# Designing a nanobody against a DUF424 protein

The target is a DUF424 domain-containing protein from Halobacteria.

Target sequence: MTDDEGTDAPADAKLLLTERETEEGLLVSVCDADVLGETFEDGELSLSVTEEFYGGDSASTEAVAASLARCDTANLVGEMAVEIAIDEGFVDEANVLDIDGTRHAQLLWM

Starting nanobody, numbered sequentially rather than by an antibody scheme: EVQLVESGGGLVQPGGSLRLSCAASGVTYRRVRMGWFRQAPGKGREFVATHDVDVTLSRTNYADSVKGRFTISRDNAGNSVYLQMNSLRAEDTAVYYCLFELRKGYGPSNSKSYWGQGTQVTVSS

Backbone model:
């Protein structure tokens, strides 16, 4: 990727990516930037998009896909984040949760 | 090793309230099922409520007999689980046990369950 001294595309600013090395392997967190800090509740379900866990760096679609391909586990919140995992074949759409107007998916490599 | 410390039981009149607490030590997993079961004299242990946590996603389930009266919750750190019991009835009299089930991966072989020693709840006029 060549440096672009101009303006960053708004699409790249829409995804946040965090990688954590844990004793259980590489843990990847991805969310749409506009859901960070939100809590989504639907009946007995509650999803908190905490800055502590999801507050990562801006990332491109390609960077997110690369991290998901090599992670041991991943947690995804938001339409864009979840669509990347579906489009790459990492997540079956049938296993995606719709909760309070956002989407959540998890990826576990066995 | 996870150790569980239960508290909050006691004697209360019908219609009263109690709050049970269960503090876990040694918990390091981000995936845990927490809950409460109870056992009345001469009966089997029955499900009361669970709070399943998967990182920042949680799901709460209640037995039909306690819905609307009991509320399960946890502290921000996720190491303690609580059971707020309102509108108590004589039939709620039992020993209440907390459960922590820690999960490392998918499937039952990747989990381990821990039970507390129990705390007595007695609802009597």
């Amino acid at each position: 990727m060549t440096d672009d001294e101009g303006t960053d595309a708004p699409a790249d600013a829409k995804l946040l990516l965090t990688e954590r090395e844990t004793e259980e392997g590489l843990l990847v967190s991805v969310c749409d930037a506009d859901v960070l800090g939100e809590t989504f509740e639907d009946g007995e379900l509650s999803l908190s998009v905490t800055e502590e866990f999801y507050g990562g760096d801006s990332a491109s679609t390609e960077a997110v896909a690369a991290s998901l391909a090599r992670c041991d586990t991943a947690n995804l919140v938001g339409e864009m984040a979840v669509e990347i995992a579906i489009d790459e074949g990492f997540v079956d759409e049938a296993n995606v949760l719709d909760i309070d107007g956002t989407r959540h998916a998890q990826l576990l490599w066995m | 090793e996870v150790q569980l410390v239960e508290s909050g039981g006691g004697l209360v009149q019908p219609g009263g309230s109690l709050r049970l607490s269960c503090a876990a030590s040694g918990v390091t997993y981000r995936r845990v099922r927490m809950g409460w079961f109870r056992q009345a004299p001469g009966k089997g242990r029955e499900f009361v409520a669970t709070h399943d946590v998967d990182v920042t996603l949680s799901r709460t389930n209640y037995a039909d007999s306690v819905k609307g009266r009991f509320t399960i919750s946890r502290d921000n750190a996720g190491n303690s689980v609580y059971l707020q019991m309102n509108s108590l009835r004589a039939e709620d009299t039992a020993v209440y046990y907390c459960l922590f089930e820690l999960r490392k991966g998918y499937g039952p072989s990747n989990s381990k369950s821990y039970w507390g020693q129990g705390t007595q709840v007695t609802v009597s006029s």

All structures here are predicted, and each outcome is computed from the modelled interface rather than measured.

## Candidate 1

Changing the binder's Arg30 to Asn, in CDR1, is predicted to impair binding. The arginine rests against target Leu27, close to the like charge of target Arg20. Asparagine removes that possible repulsion but cannot reach as far, which may cost more than it saves. The variant's position on the target is uncertain, and the starting design remains the baseline.

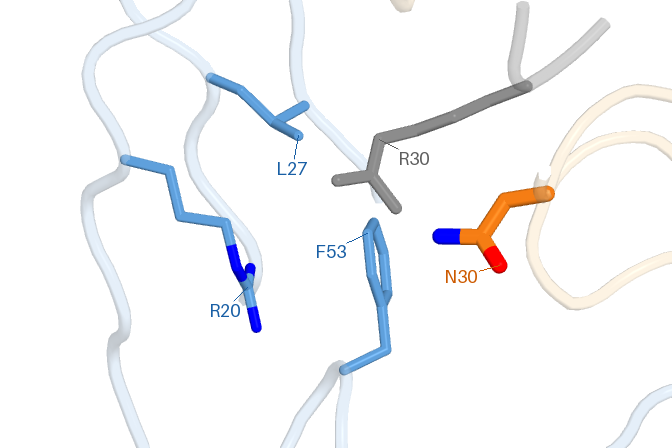
Arg30 to Asn, with the old side chain gray, the new one orange, and target Arg20, Leu27 and Phe53 blue. Throughout, dashed lines are the polar contacts of just the one model drawn; some don't hold up in repeat predictions, and the text doesn't count them.

## Candidate 2

With Leu57 to Ala in CDR2, predicted binding is much weaker. Leucine nestles against Leu47 and His104, both on target strands. The variant cannot be placed reliably, but alanine's lone methyl group would probably leave this hydrophobic contact unfilled.

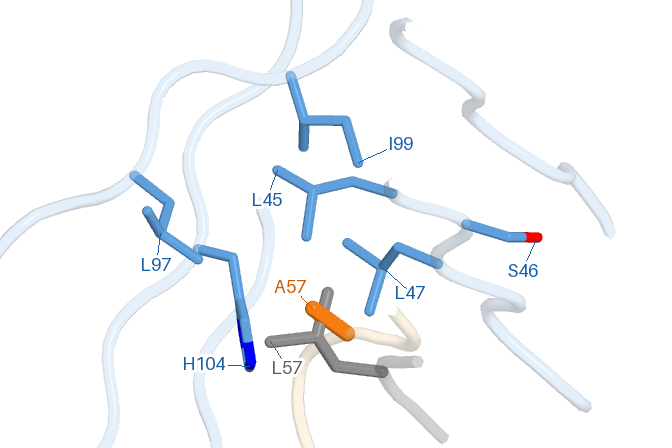
Leu57 to Ala, overlaid on the baseline pose near target Leu47, Leu97 and His104.

## Candidate 3

Thr56 to Phe, also in CDR2, is predicted to impair binding severely. Threonine hydrogen-bonds to the backbone of target Ser48 through both its own backbone and its hydroxyl, and lies against target Phe53. Phenylalanine lacks the hydroxyl and may be too bulky here, though no dependable model of the complex emerges to confirm this.

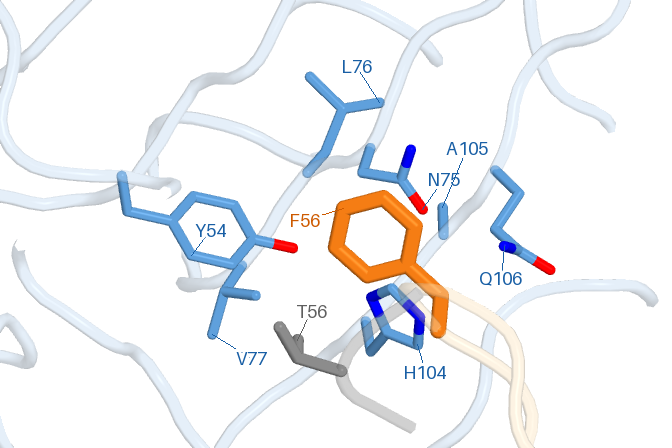
Thr56 to Phe, overlaid on the baseline pose near target Tyr54, Asn75, His104 and Gln106.

## Candidate 4

In CDR3, Tyr106 to Ile makes predicted binding far weaker. The tyrosine lies across target Leu108 and Met110, while isoleucine's contacts are unresolved. Hydrophobicity alone seems insufficient, perhaps because a short, branched side chain cannot cover the same surface as a flat ring.

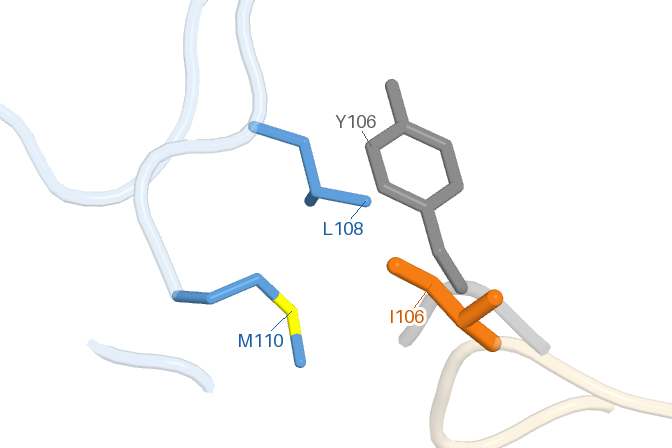
Tyr106 to Ile, beside target Leu108 and Met110.

## Candidate 5

Predicted binding is much weaker with Leu57 to Thr. The new complex is too uncertain to interpret, but threonine is shorter and more polar than the leucine that meets target Leu47 and His104. Together with the alanine result, this suggests a need for nonpolar bulk.

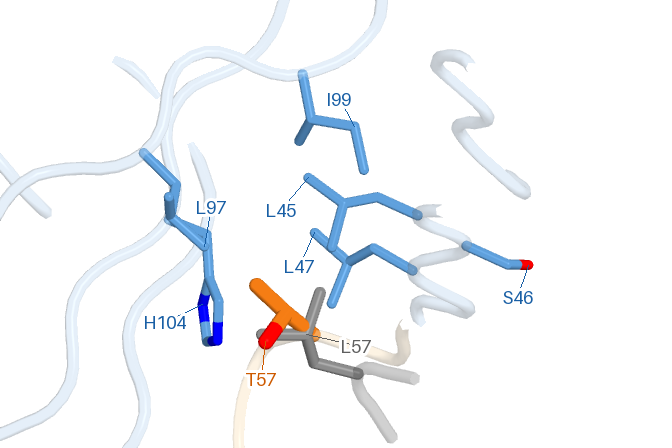
Leu57 to Thr, superimposed on the baseline pose among target Leu47, Leu97, Ile99 and His104.

## Candidate 6

Gly105 to Asp in CDR3 is predicted to impair binding greatly. Glycine has no consistent partner on the target and the variant has no clear placement, so contacts do not explain the loss. The loop may need glycine's backbone freedom to position the binder's neighbouring Tyr106.

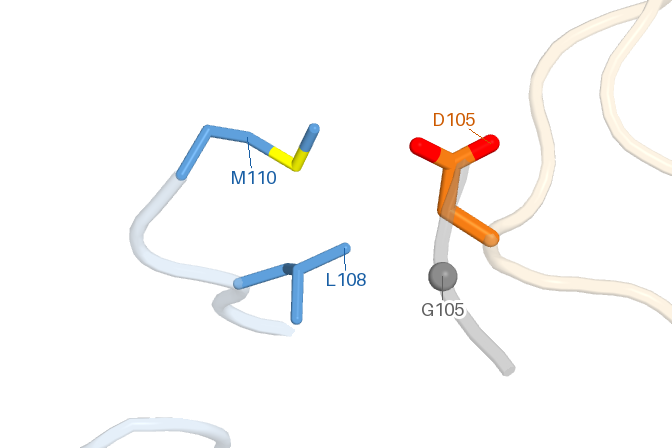
Gly105 to Asp, overlaid on the baseline pose near target Leu108 and Met110.

## Candidate 7

Asp54 to Glu in CDR2 is predicted to improve binding. Aspartate hydrogen-bonds to Gln106 on a target strand, whereas glutamate leans against that residue without the bond in this model. The charge is unchanged, so the extra methylene may provide a more comfortable reach. This candidate becomes the baseline.

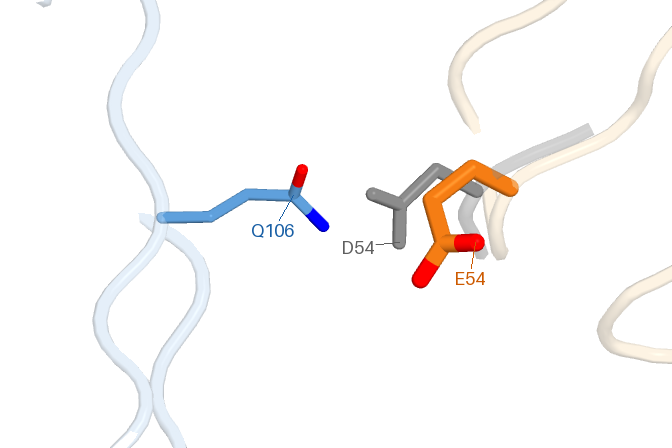
Asp54 to Glu, beside target Gln106.

## Candidate 8

With Tyr106 to Arg, predicted binding is weaker. In the current baseline, tyrosine contacts target Glu24 and Leu108, while arginine only grazes target Trp109. Salt bridges appear elsewhere, from binder Arg31 to target Glu24 and from binder Arg59 to target Glu44, but they apparently do not make up for losing the ring.

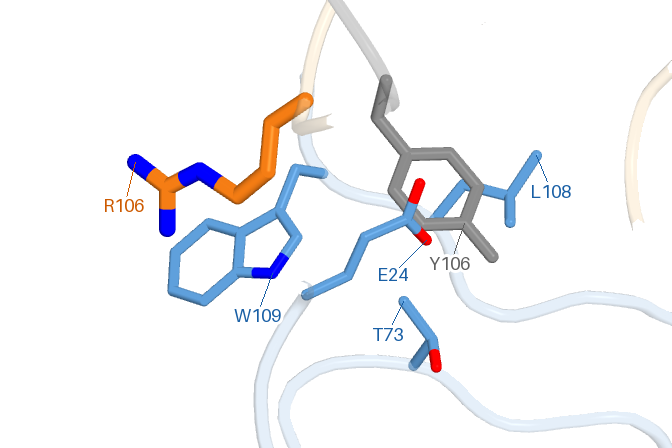
Tyr106 to Arg, with target Glu24, Thr73, Leu108 and Trp109.

## Candidate 9

Arg30 to Asn, now in the binder carrying Glu54, is predicted to impair binding sharply. Arginine only brushes target Phe53 here, and asparagine makes no lasting contact. So small a difference does not explain the size of the loss.

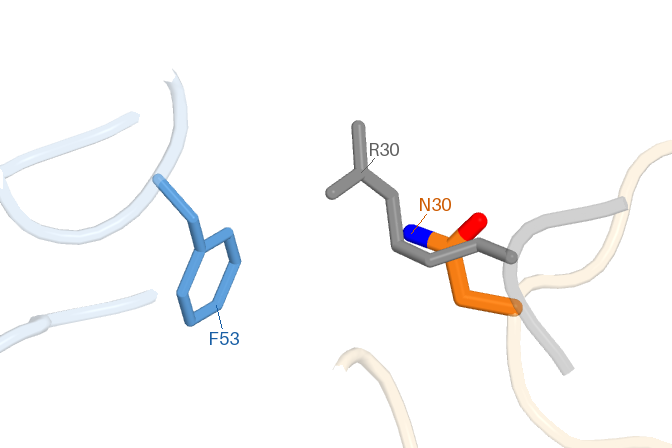
Arg30 to Asn, near target Phe53.

## Candidate 10

Changing Val55 to Gly in CDR2 gives weaker predicted binding. Valine sits against Phe53 on a target helix, whereas glycine only skims that ring and target Asn75. Removing the side chain probably sacrifices hydrophobic packing and may loosen the loop.

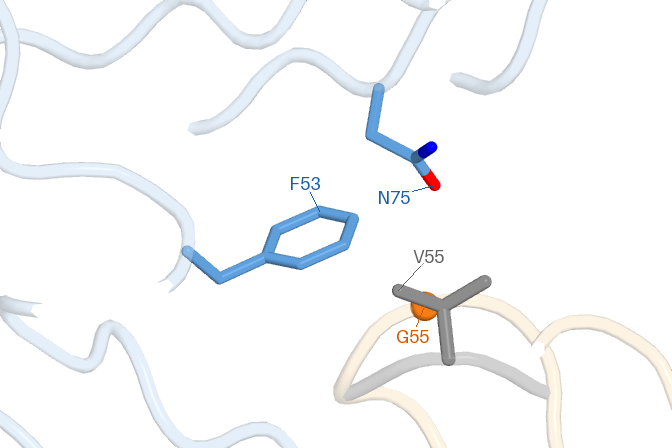
Val55 to Gly, with target Phe53 and Asn75.

## Candidate 11

Val55 to Arg is predicted to impair binding severely. Valine's contact with target Phe53 gives way to a complex with no well-defined arrangement. Since both glycine and a long, charged residue fare worse, a compact nonpolar group seems to suit this aromatic surface.

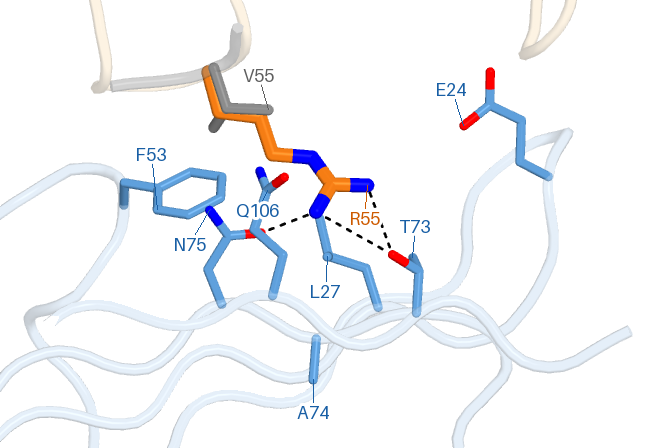
Val55 to Arg, among target residues including Glu24, Phe53, Asn75 and Gln106.

## Candidate 12

For Ser58 to Asn in CDR2, predicted binding is far weaker. Serine pairs backbone to backbone with Ser46 on a target strand. Asparagine could in principle keep that hydrogen bond, yet the variant cannot be positioned with confidence. Its low preference for extended strand geometry may be responsible.

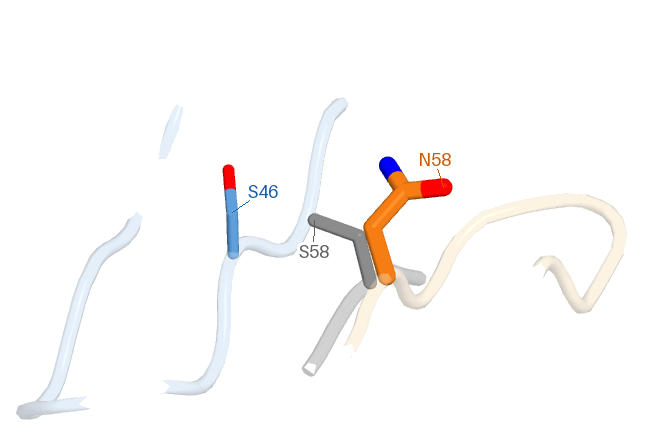
Ser58 to Asn, beside target Ser46.

## Candidate 13

For Ser58 to Val, predicted binding is stronger. The backbone hydrogen bond to target Ser46 persists, and the adjacent binder Arg59 gains a salt bridge to target Glu44. Unlike asparagine, beta-branched valine favors an extended backbone, so it may steady the pairing. The baseline now carries both Glu54 and Val58.

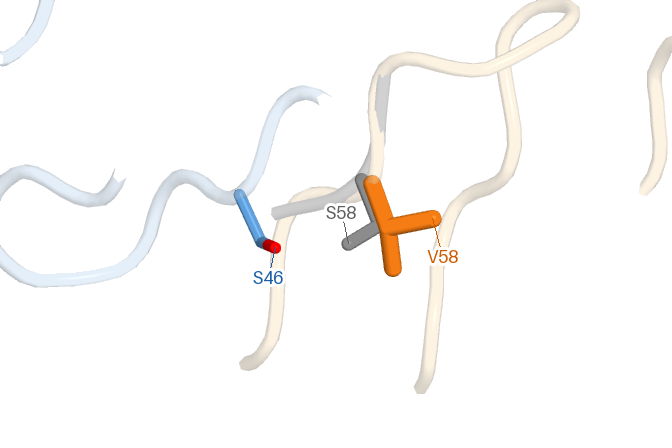
Ser58 to Val, beside target Ser46.

## Candidate 14

Lys112 to Tyr in CDR3 makes predicted binding much weaker. Lysine has no persistent contact with the target, and the variant's placement is unreliable, leaving the result unexplained. An indirect effect on the shape of CDR3 is possible.

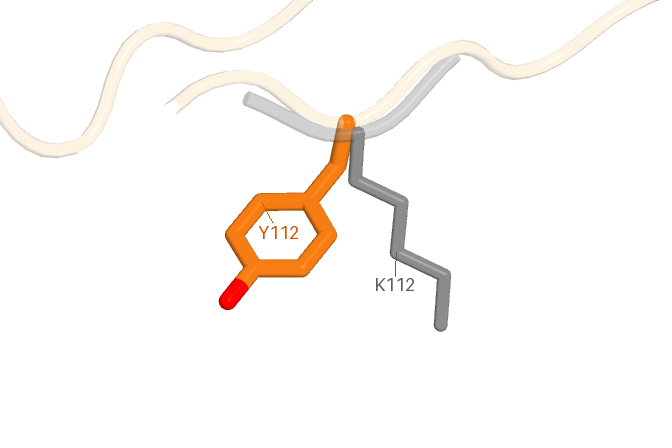
Lys112 to Tyr, overlaid on the baseline pose, with no target residue close enough to draw.

## Candidate 15

On this baseline, Arg30 to Asn is predicted to impair binding. Arginine lies against target Phe53 despite the nearby positive charge of target Arg20, while asparagine finds no regular partner. Binder Val55 also loses contact with target Asn75, and binder Thr56 with target Tyr54. The long side chain may therefore help seat CDR2.

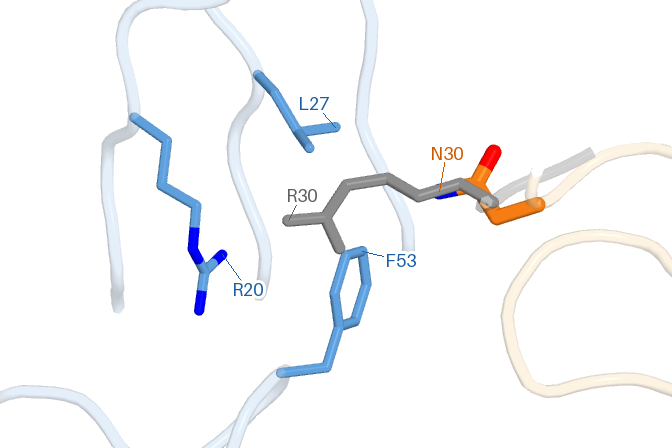
Arg30 to Asn, with target Arg20, Leu27 and Phe53.

## Candidate 16

Tyr106 to Arg, applied to the current baseline, leaves predicted binding far weaker. Tyrosine rests on target Thr73 and Leu108. Arginine stretches along target Leu108, Trp109 and Met110 and hydrogen-bonds to the Leu108 backbone, but binder Glu54 loses both the hydrogen bond and the packing it has with target Gln106 in this baseline. The new local contacts seem to come at the expense of the wider fit.

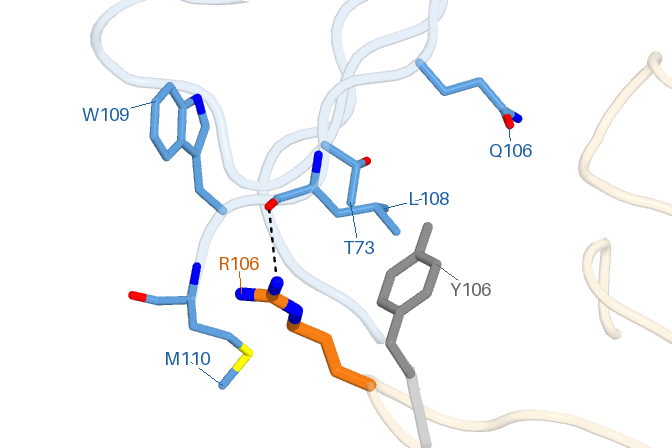
Tyr106 to Arg, with target Thr73, Gln106, Leu108, Trp109 and Met110.

## Candidate 17

Leu57 to Asp is predicted to impair binding greatly. Leucine now fits among target Leu47, Leu97 and His104. Although the variant yields no trustworthy arrangement, burying a short, charged side chain in this largely hydrophobic patch is likely to be costly.

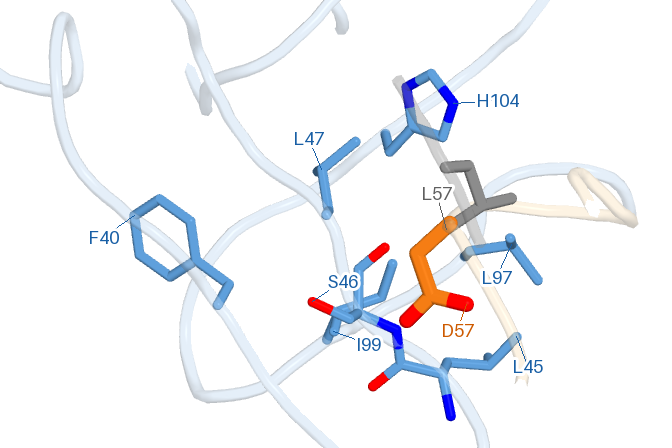
Leu57 to Asp, superimposed on the baseline pose near target Phe40, Leu47, Leu97 and His104.

## Candidate 18

With Asp52 to Glu in CDR2, predicted binding is weaker. Neither residue consistently touches the target, so the interface offers no direct explanation. The shorter side chain may better support the loop's own structure.

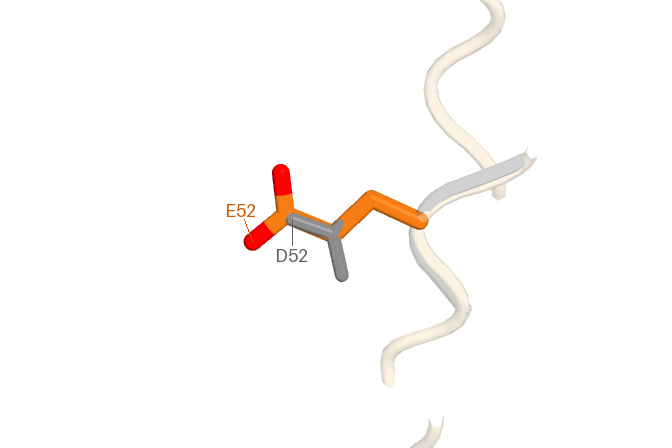
Asp52 to Glu, with no target residue near enough to show.

## The final design and the target's preferences

The best design is candidate 13, which combines Asp54 to Glu with Ser58 to Val. Its predicted binding is much stronger than that of the starting nanobody, though the interface is modelled with only moderate confidence.

Final sequence: EVQLVESGGGLVQPGGSLRLSCAASGVTYRRVRMGWFRQAPGKGREFVATHDVEVTLVRTNYADSVKGRFTISRDNAGNSVYLQMNSLRAEDTAVYYCLFELRKGYGPSNSKSYWGQGTQVTVSS

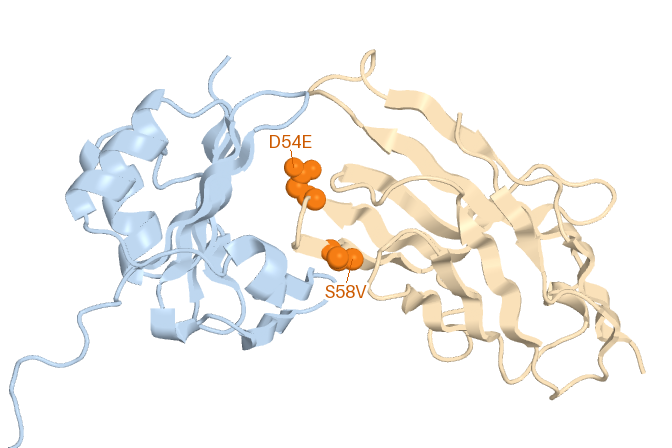
The whole final complex, with the target pale blue, the binder pale orange and the changed side chains, Glu54 and Val58, as orange spheres.

The predictions favor a binder whose CDR2 runs alongside a target strand, with binder Thr56, Val58 and framework Thr60 making backbone hydrogen bonds to target Ser48, Ser46 and Glu44, respectively. Along this stretch of the binder, they favor threonine's small size and hydroxyl at 56, leucine's hydrophobic bulk at 57 and a strand-forming valine at 58. Just before it, glutamate at 54 reaches target Gln106, and compact Val55 covers target Phe53.

Outside CDR2, the models prefer the long Arg30, even near a like charge, and the aromatic Tyr106 against target Leu108. Binder Arg59 and Lys104 form salt bridges with target Glu44 and Glu23, respectively, though no candidate tests them directly.

The predictions argue against small or polar residues at binder position 57, a bulky ring at 56, glycine or arginine at 55, asparagine at 30 or 58, and isoleucine or arginine at 106. They also favor keeping the binder's Asp52, Gly105 and Lys112, where the changes tried weaken predicted binding even though these residues have no consistent contact with the target.